Sidechain by Sidechain: A Nanobody Against Glucosyl-3-phosphoglycerate Synthase

Our target was a bacterial glucosyl-3-phosphoglycerate synthase, with this sequence: MRKKVSVLIPAYNEAKYIFQTVAAVKKIPEVDEVFVIDDASTDNTSELAKKAGAEVLTLRENHGKGGALNKGIALATGDVIALIDGDVGETASEVRKLIMPVIEGKADMTIARFPKAKKKGGFGLVKGLARNGIKLLTGLEMAAPLSGQRAMTREVIRAIGRFSSGYGVEVGLTIDIARKGYKILEVDVNMTHAETGRDLRGFIHRGKQFMHVSKVLARRLIMR

The starting nanobody, numbered straight along its chain rather than by an antibody scheme, was: EVQLQESGGGLVQAGGSLRLSCAASGRTSGLVLMGWFRQAPGKEREFVAEIFWSGGLTYYADSVKGRFTISRDNAKNTVYLQMNSLKPEDTAVYYCAAIGRSNLDWAYWGQGTQVTVSS

Folding the sequences together gives this model.
Amino acid sequence: MRKKVSVLIPAYNEAKYIFQTVAAVKKIPEVDEVFVIDDASTDNTSELAKKAGAEVLTLRENHGKGGALNKGIALATGDVIALIDGDVGETASEVRKLIMPVIEGKADMTIARFPKAKKKGGFGLVKGLARNGIKLLTGLEMAAPLSGQRAMTREVIRAIGRFSSGYGVEVGLTIDIARKGYKILEVDVNMTHAETGRDLRGFIHRGKQFMHVSKVLARRLIMR
Amino acid sequence: EVQLQESGGGLVQAGGSLRLSCAASGRTSGLVLMGWFRQAPGKEREFVAEIFWSGGLTYYADSVKGRFTISRDNAKNTVYLQMNSLKPEDTAVYYCAAIGRSNLDWAYWGQGTQVTVSS
């Protein structure tokens, strides 16, 4: 019996890319459900997502990426859940590469590994902290510890419980799932997405994420 | 086609409690989300609370957090709204509503039940 696959796309003000993201995912033969969880966008994100063929749940208030994902998981009926950001565009077709190893039983969770960024966004310190922390706590060597593009089994979803926002959450998830003995595989994909720049706003964002990742690592080091 | 029937409304003193029920019938296998809205005289209908049919995830409007609790009984296809510490501002017609899988909008509505909170 073929495993059912649900793709969840949290979106907030993604009118520029959401149509192409959904359209690319809808063309994947193995994908059975495509949900967009519109996190109270103020542009026409919901309208464009519907036009592209997604089932769209429009939230009344912004809940953040984690909150949107939690609602998407409550909707999804798939045995395999894939998460992809709304700003990936046409390259969202690459999510098939994340889905297939999970369907085939080669991994319980796959994590997207992107090619080198052409524009340096300043995330190297956060990425380095995350990579070294995960290796210290689990033994896993990861190239893309901060990636939010993932596919996983329903069993892994249950083990995660509730999703939260921020890179610290992505790091904590990886540690917790690895410690529970689930198989995690990084998969090379040719995806693109929006990046935070080097301006003042970008520096503040990276600082907050560094602190979040540090807290997550410290907590897991203490609590073993 | 899903049909929703509210019950449990009435008159209650400020500080009191009331429990609303909403029974769903018809093609309930496609229900995703059920919730409560309310409309006070001269105001627009506003969201109160919701519960996902699978997994029981809940969400509340800020004005009712800590005082109202939404719950469900899957065997009876029924959703409840336990309203505690009621205030005169809670006076409204309360509507049960539902979202089905085929249309992820609040497409199903009950007739409403009046709740009146006296000073």
């Amino acid at each position: 019996m073929r495993k059912k696959v649900s793709v969840l796309i949290p979106a907030y003000n993604e009118a520029k890319y959401i149509f192409q993201t959904v359209a690319a995912v809808k063309k994947i033969p193995e994908v059975d459900e495509v949900f967009v969880i519109d996190d109270a966008s103020t542009d026409n994100t919901s309208e464009l997502a519907k036009k592209a063929g997604a089932e769209v749940l429009t939230l009344r208030e912004n809940h953040g990426k984690g909150g949107a994902l939690n609602k998407g998981i409550a909707l999804a009926t798939g045995d395999v859940i894939a998460l992809i950001d709304g700003d990936v565009g046409e390259t969202a077709s690459e999510v098939r590469k994340l889905i297939m190893p999970v369907i085939e039983g080669k991994a319980d969770m796959t994590i997207a590994r992107f090619p080198k960024a052409k524009k340096k966004g300043g995330f190297g310190l956060v990425k380095g902290l995350a990579r070294n922390g995960i290796k210290l706590l689990t033994g896993l060597e990861m190239a893309a510890p901060l990636s939010g593009q993932r596919a996983m089994t329903r069993e892994v979803i249950r083990a995660i419980g509730r999703f939260s926002s921020g890179y610290g959450v992505e790091v904590g998830l990886t540690i917790d799932i690895a410690r529970k003995g689930y198989k995690i595989l990084e998969v090379d994909v040719n995806m693109t997405h929006a990046e935070t720049g080097r301006d003042l706003r970008g520096f503040i964002h990276r600082g907050k994420q560094f602190m979040h990742v540090s807290k997550v690592l410290a907590r897991r080091l203490i609590m073993r | 086609e899903v049909q929703l029937q509210e019950s449990g409304g009435g008159l209650v003193q400020a500080g009191g409690s009331l429990r609303l029920s909403c029974a769903a019938s018809g093609r309930t296998s496609g229900l995703v989300l059920m919730g409560w809205f309310r409309q006070a005289p001269g105001k627009e209908r506003e969201f109160v609370a919701e519960i996902f049919w699978s997994g029981g995830l809940t969400y509340y409007a800020d004005s009712v957090k800590g005082r109202f609790t939404i719950s469900r009984d899957n065997a009876k296809n029924t959703v409840y709204l336990q309203m505690n510490s009621l205030k005169p501002e809670d006076t409204a017609v309360y509507y049960c509503a539902a979202i089905g899988r085929s249309n992820l909008d609040w497409a199903y509505w009950g007739q409403g039940t009046q709740v009146t909170v006296s000073s």

Nothing here was measured at the bench; every structure and binding outcome is a computed prediction.

We began with tyrosine in place of Phe52, in the binder's CDR2, where the ring lay against the target's Lys71, Ala74 and Leu75. The variant was predicted to bind worse. It had no reliable pose to inspect, but a hydroxyl may have been hard to accommodate on that largely nonpolar patch.

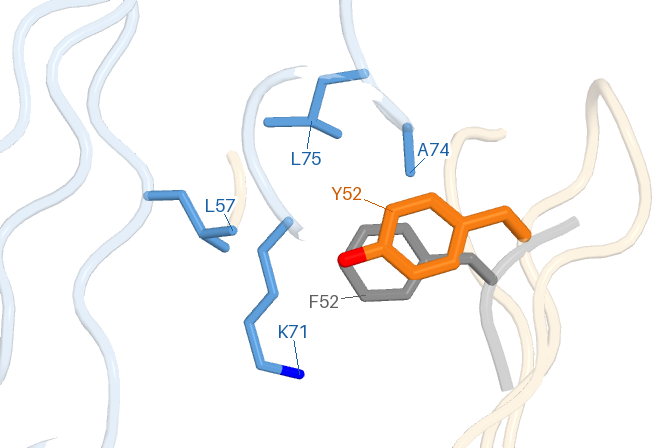
Tyrosine in place of Phe52 near target Leu57, Lys71, Ala74 and Leu75, with the old side chain gray, the new one orange and the target's residues blue. Here and below, any dashes link polar atoms that lie close in one sampled model; the discussion ignores those that don't recur across predictions.

The second trial put tyrosine in place of Arg101 in CDR3. The arginine formed salt bridges with the target's Glu33 and Glu55 and rested on its Phe35. This swap was predicted to be very harmful. No dependable complex emerged, and I would infer that a neutral ring could not replace a positive charge between those acids.

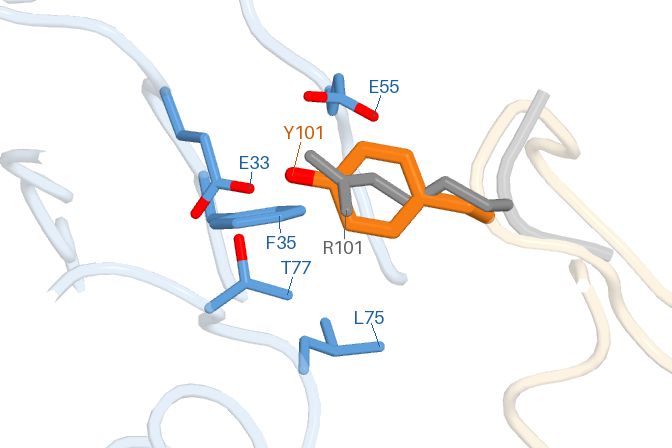
Tyrosine in place of Arg101, laid onto the earlier pose, near target Glu33, Phe35 and Glu55.

Next came leucine in place of Ser54, a CDR2 residue that just grazed the target's Ala74. The design was predicted to bind better and became the current lead. Leucine also only grazed Ala74, so the contacts did not explain the gain, though a greasier side chain might suit that edge.

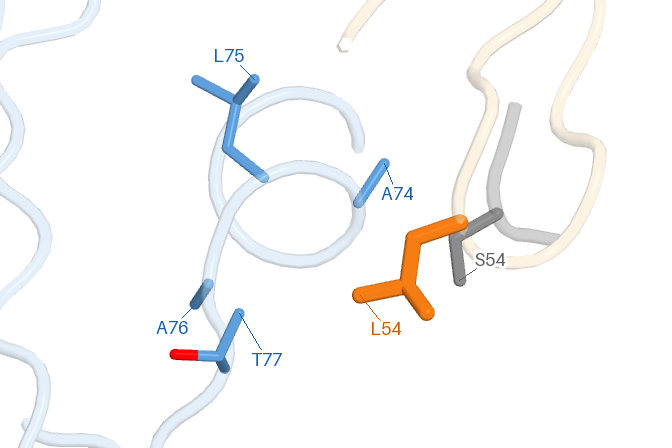
Leucine in place of Ser54, beside target Ala74 and Leu75.

In the fourth trial we had aspartate in place of Tyr59, whose ring, also in CDR2, leaned on the target's His63 and Lys71. The swap was predicted to be helpful, and we carried it forward. Aspartate made a hydrogen bond to His63 and a salt bridge to Lys71, while the binder's Leu57 picked up contact with that lysine. The charge pairing probably outweighed the cost of sitting near the target's negative Glu61.

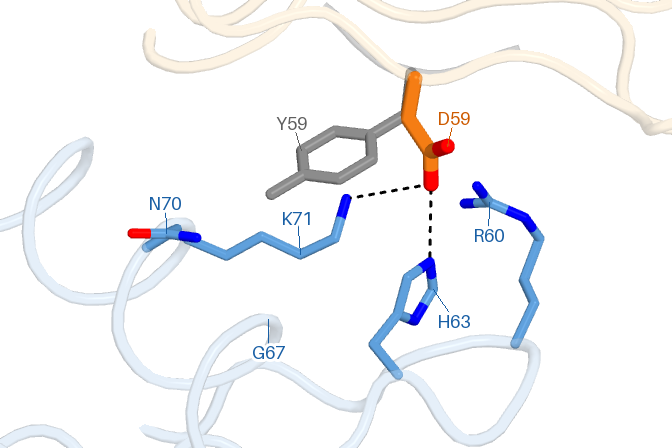
Aspartate in place of Tyr59, among target Arg60, His63 and Lys71.

The fifth trial combined tryptophan in place of Phe52 with leucine in place of Arg101. The phenylalanine then touched the target's Leu57, Lys71, Ala74 and Leu75, and the arginine still held Glu33, Glu55 and Phe35. Together the swaps were predicted to bind far more weakly, and the pose became uncertain. Extra bulk at 52 or lost charge at 101 could have been responsible.

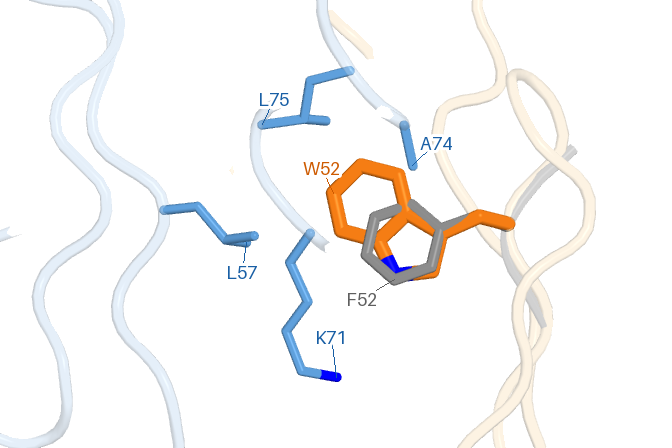
Tryptophan in place of Phe52, laid onto the earlier pose, near target Leu57, Lys71, Ala74 and Leu75.

Then we tried isoleucine in place of Leu31 in CDR1, with glutamate in place of Asp105 in CDR3. Neither original residue kept steady contact with the target. The pair was predicted to bind more tightly, and both swaps entered the current lead. Ile31 still had no regular partner, but Glu105 formed a salt bridge with the target's Lys50. Glutamate's extra carbon plausibly supplied the reach, although neither swap was tested alone.

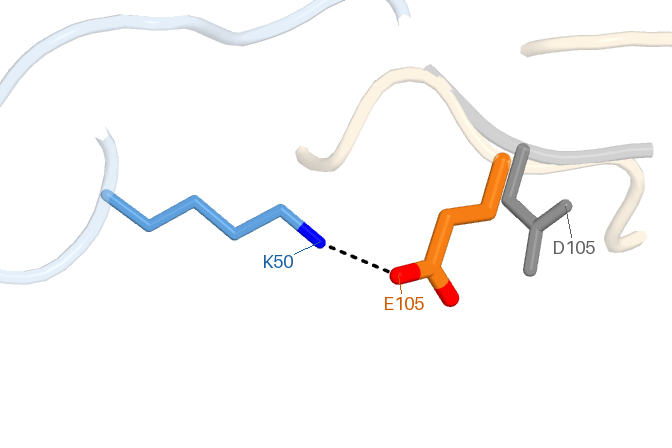
Glutamate in place of Asp105, beside target Lys50.

The seventh trial brought methionine in place of Glu50 and tyrosine in place of Asp59, both in CDR2. Glu50 had salt bridges to the target's Arg60 and Lys71, while Asp59 engaged His63 and Lys71. This combination was predicted to be very harmful, and it yielded no trustworthy pose. Removing both acids presumably left that positive patch without partners.

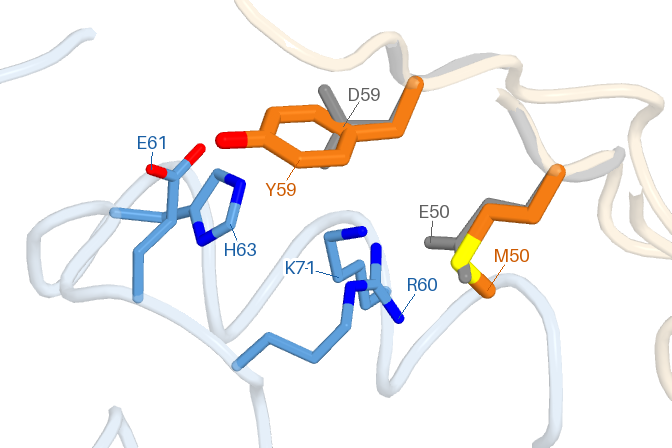
Methionine in place of Glu50 and tyrosine in place of Asp59, laid onto the earlier pose, near target Arg60, His63 and Lys71.

The eighth trial had a single swap, histidine in place of Asp59, the residue bonded to the target's His63 and Lys71. The prediction was for much weaker binding. Histidine lay against His63 but kept neither the hydrogen bond nor the salt bridge, which suggested that the negative charge mattered here.

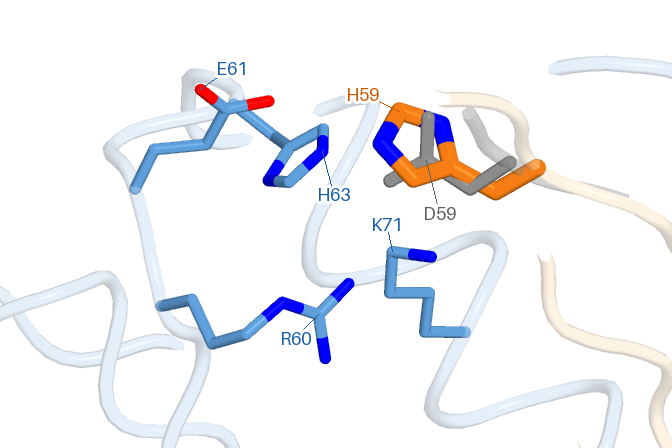
Histidine in place of Asp59, among target Arg60, Glu61, His63 and Lys71.

We then took serine in place of Glu50 and lysine in place of Arg101. The old residues had formed salt bridges to the target's Arg60 and Lys71, and to its Glu33 and Glu55, respectively. The variant was predicted to bind far worse and could not be placed with confidence. Lysine keeps the charge but lacks arginine's broad, flat tip. Still, since the acid at 50 went too, we could not say whether lysine alone would serve.

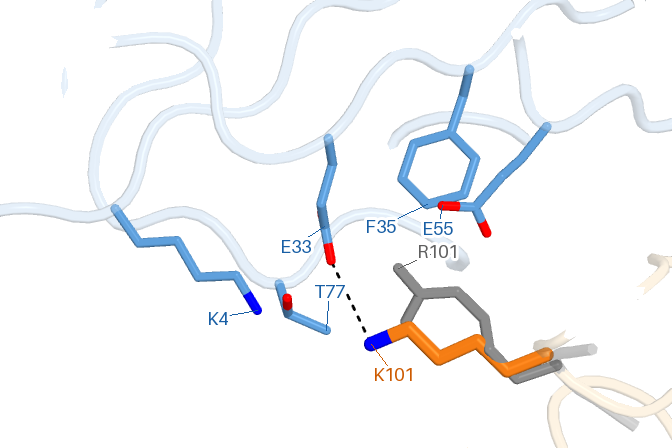
Lysine in place of Arg101, near target Glu33, Phe35 and Glu55.

The tenth trial put phenylalanine in place of Ile99, a CDR3 residue that lightly brushed the target's Leu57. It was predicted to be very harmful. Now, the ring did settle against that leucine, and the binder's Arg101 gained a hydrogen bond to the backbone of target Leu75. But the binder's Phe52 and Leu104 both lost target Leu57, and Leu104 lost Leu75 as well. The larger ring seemed to gain its contact by displacing its neighbors.

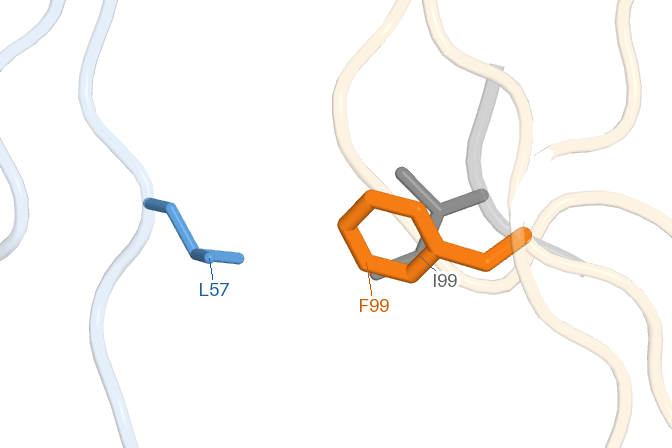
Phenylalanine in place of Ile99, beside target Leu57.

Next was glycine in place of the binder's own Leu57, in CDR2, which rested on the target's Asn70, Lys71 and Ala74. This design was predicted to bind far more weakly. Glycine scarcely reached Lys71. Although the binder's framework Phe37 gained contact with target Arg60, its Glu50 lost the bridge to Lys71, its Phe52 lost Leu75, and its Leu104 lost target Leu57. The leucine probably both covered the target's helix and steadied the surrounding contacts.

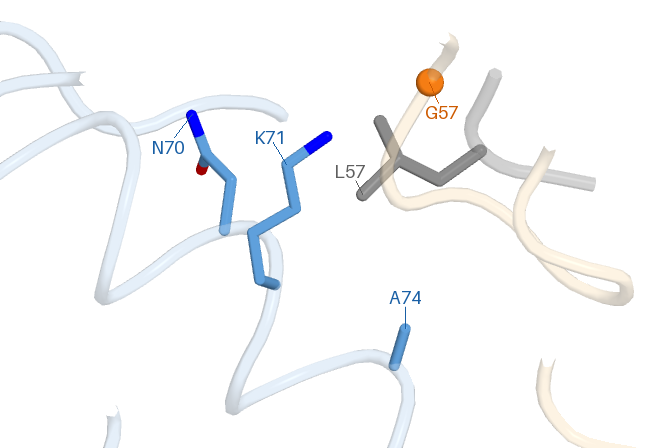
Glycine in place of binder Leu57, near target Asn70, Lys71 and Ala74.

The twelfth trial paired isoleucine in place of Leu54, which skimmed the target's Ala74, with glycine in place of Arg101, the partner of its Glu33, Glu55 and Phe35. The pair was predicted to bind worse. Isoleucine skimmed Ala74 much as before, whereas glycine held nothing steadily. The binder's Leu57 also lost target Asn70, and its Leu104 lost Leu75. The missing arginine was the likelier cause, though it was not isolated.

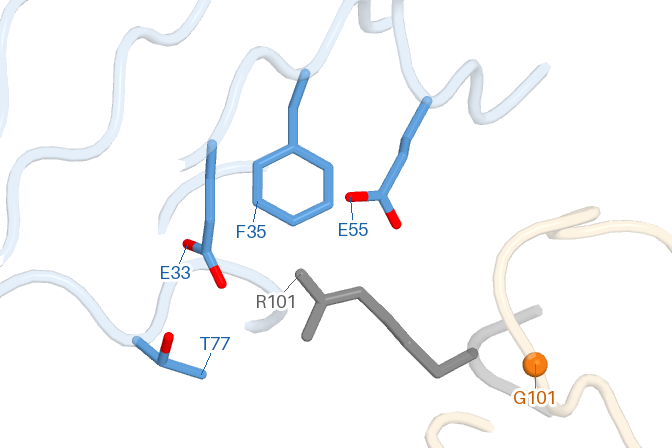
Glycine in place of Arg101, near target Glu33, Phe35 and Glu55.

After that came valine in place of Leu33 in CDR1 and phenylalanine in place of Trp53 in CDR2. Neither old side chain touched the target consistently. These swaps were predicted to be helpful, and the current lead took on both. Val33 just reached the target's Leu75, Phe53 still lacked a steady contact, and the binder's Leu54 now sat properly on target Ala74. Smaller side chains may have let the loops settle closer, but we could not divide the credit.

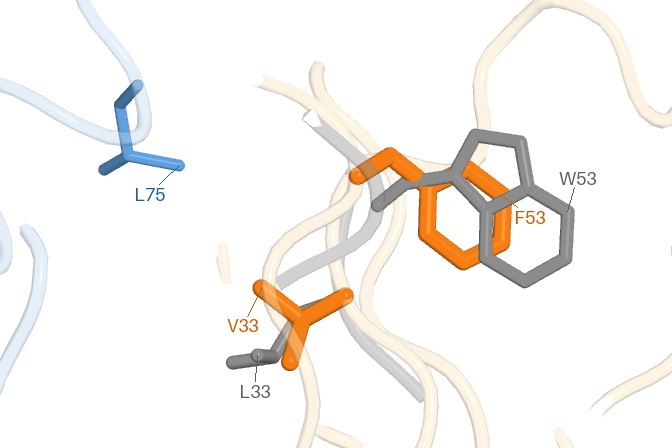
Valine in place of Leu33 and phenylalanine in place of Trp53, with target Leu75.

The fourteenth trial had tyrosine in place of Asp59, this time by itself. At that stage the aspartate's contact was its salt bridge to the target's Lys71. The swap was predicted to be harmful. Tyrosine lay against His63 and Lys71 again, but ring contact was apparently a poorer bargain than charge pairing, in keeping with the fourth and eighth trials.

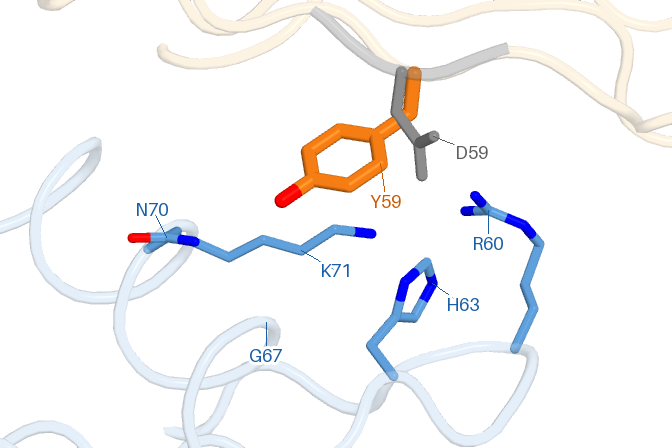
Tyrosine in place of Asp59, among target Arg60, His63 and Lys71.

Then we had leucine in place of Ile99, at the fringe of the target's Leu57, and glutamine in place of Arg101, which held its Glu33, Glu55 and Phe35. Weaker binding was the prediction. Leu99 made the same faint contact as before, while glutamine only grazed the arginine's former partners. Being shorter and uncharged, it could form no salt bridges, which probably explained the loss, though the leucine may have contributed.

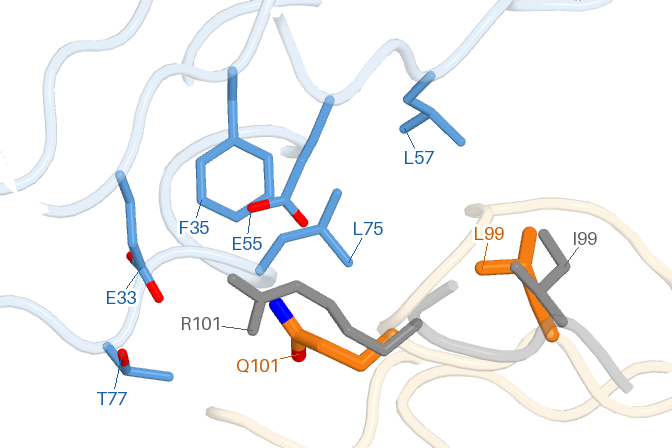
Glutamine in place of Arg101 and leucine in place of Ile99, near target Glu33, Phe35, Glu55 and Leu57.

The sixteenth trial put isoleucine in place of Val32, a CDR1 residue seated on the target's Leu75. The variant was predicted to bind worse. Isoleucine kept that contact, but the binder's Arg101 came off target Phe35. Perhaps even one extra carbon was enough to nudge CDR3.

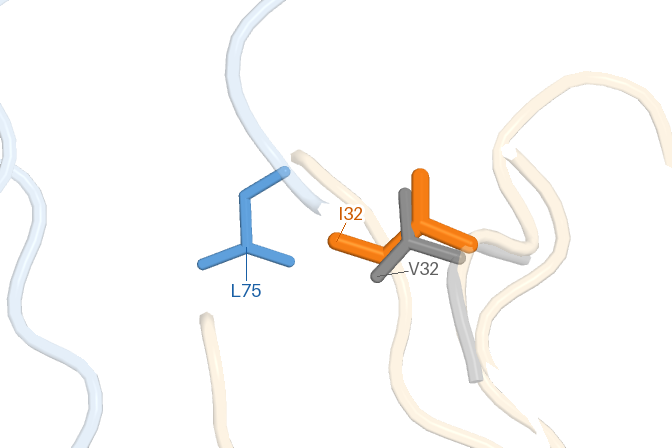
Isoleucine in place of Val32, beside target Leu75.

That left the design from the thirteenth trial as the overall best, carrying Ile31, Val33, Phe53, Leu54, Asp59 and Glu105. It had a confidently modelled interface and was predicted to bind far better than the starting nanobody. Its sequence was: EVQLQESGGGLVQAGGSLRLSCAASGRTSGIVVMGWFRQAPGKEREFVAEIFFLGGLTDYADSVKGRFTISRDNAKNTVYLQMNSLKPEDTAVYYCAAIGRSNLEWAYWGQGTQVTVSS

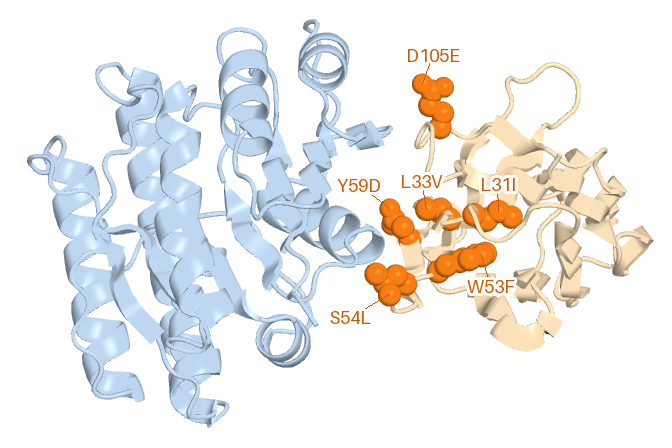
The whole final complex, with the target pale blue, the binder pale orange and the side chains that differ from the start as orange spheres.

So what did this target want? The predictions favored a snug nonpolar center, with the binder's Val32, Phe52, Leu54, Leu57 and Leu104 covering the surface around target Phe35, Leu57, Ala74 and Leu75. Around it they favored matched charges: Arg101 facing target Glu33 and Glu55, Glu50 facing Arg60 and Lys71, Asp59 facing Lys71, and Glu105 reaching Lys50. The evidence for the acids at 50 and 105 came only from paired swaps. Leu104 and the framework's Phe47, which rested on target Arg60, were never varied.

The predictions argued against replacing Arg101, trading the acid at 59 for a ring, stripping the side chain from binder position 57, and enlarging the residues at 32, 52 or 99. They favored closer fit and charge pairing at the edges, so long as the central contacts stayed in place.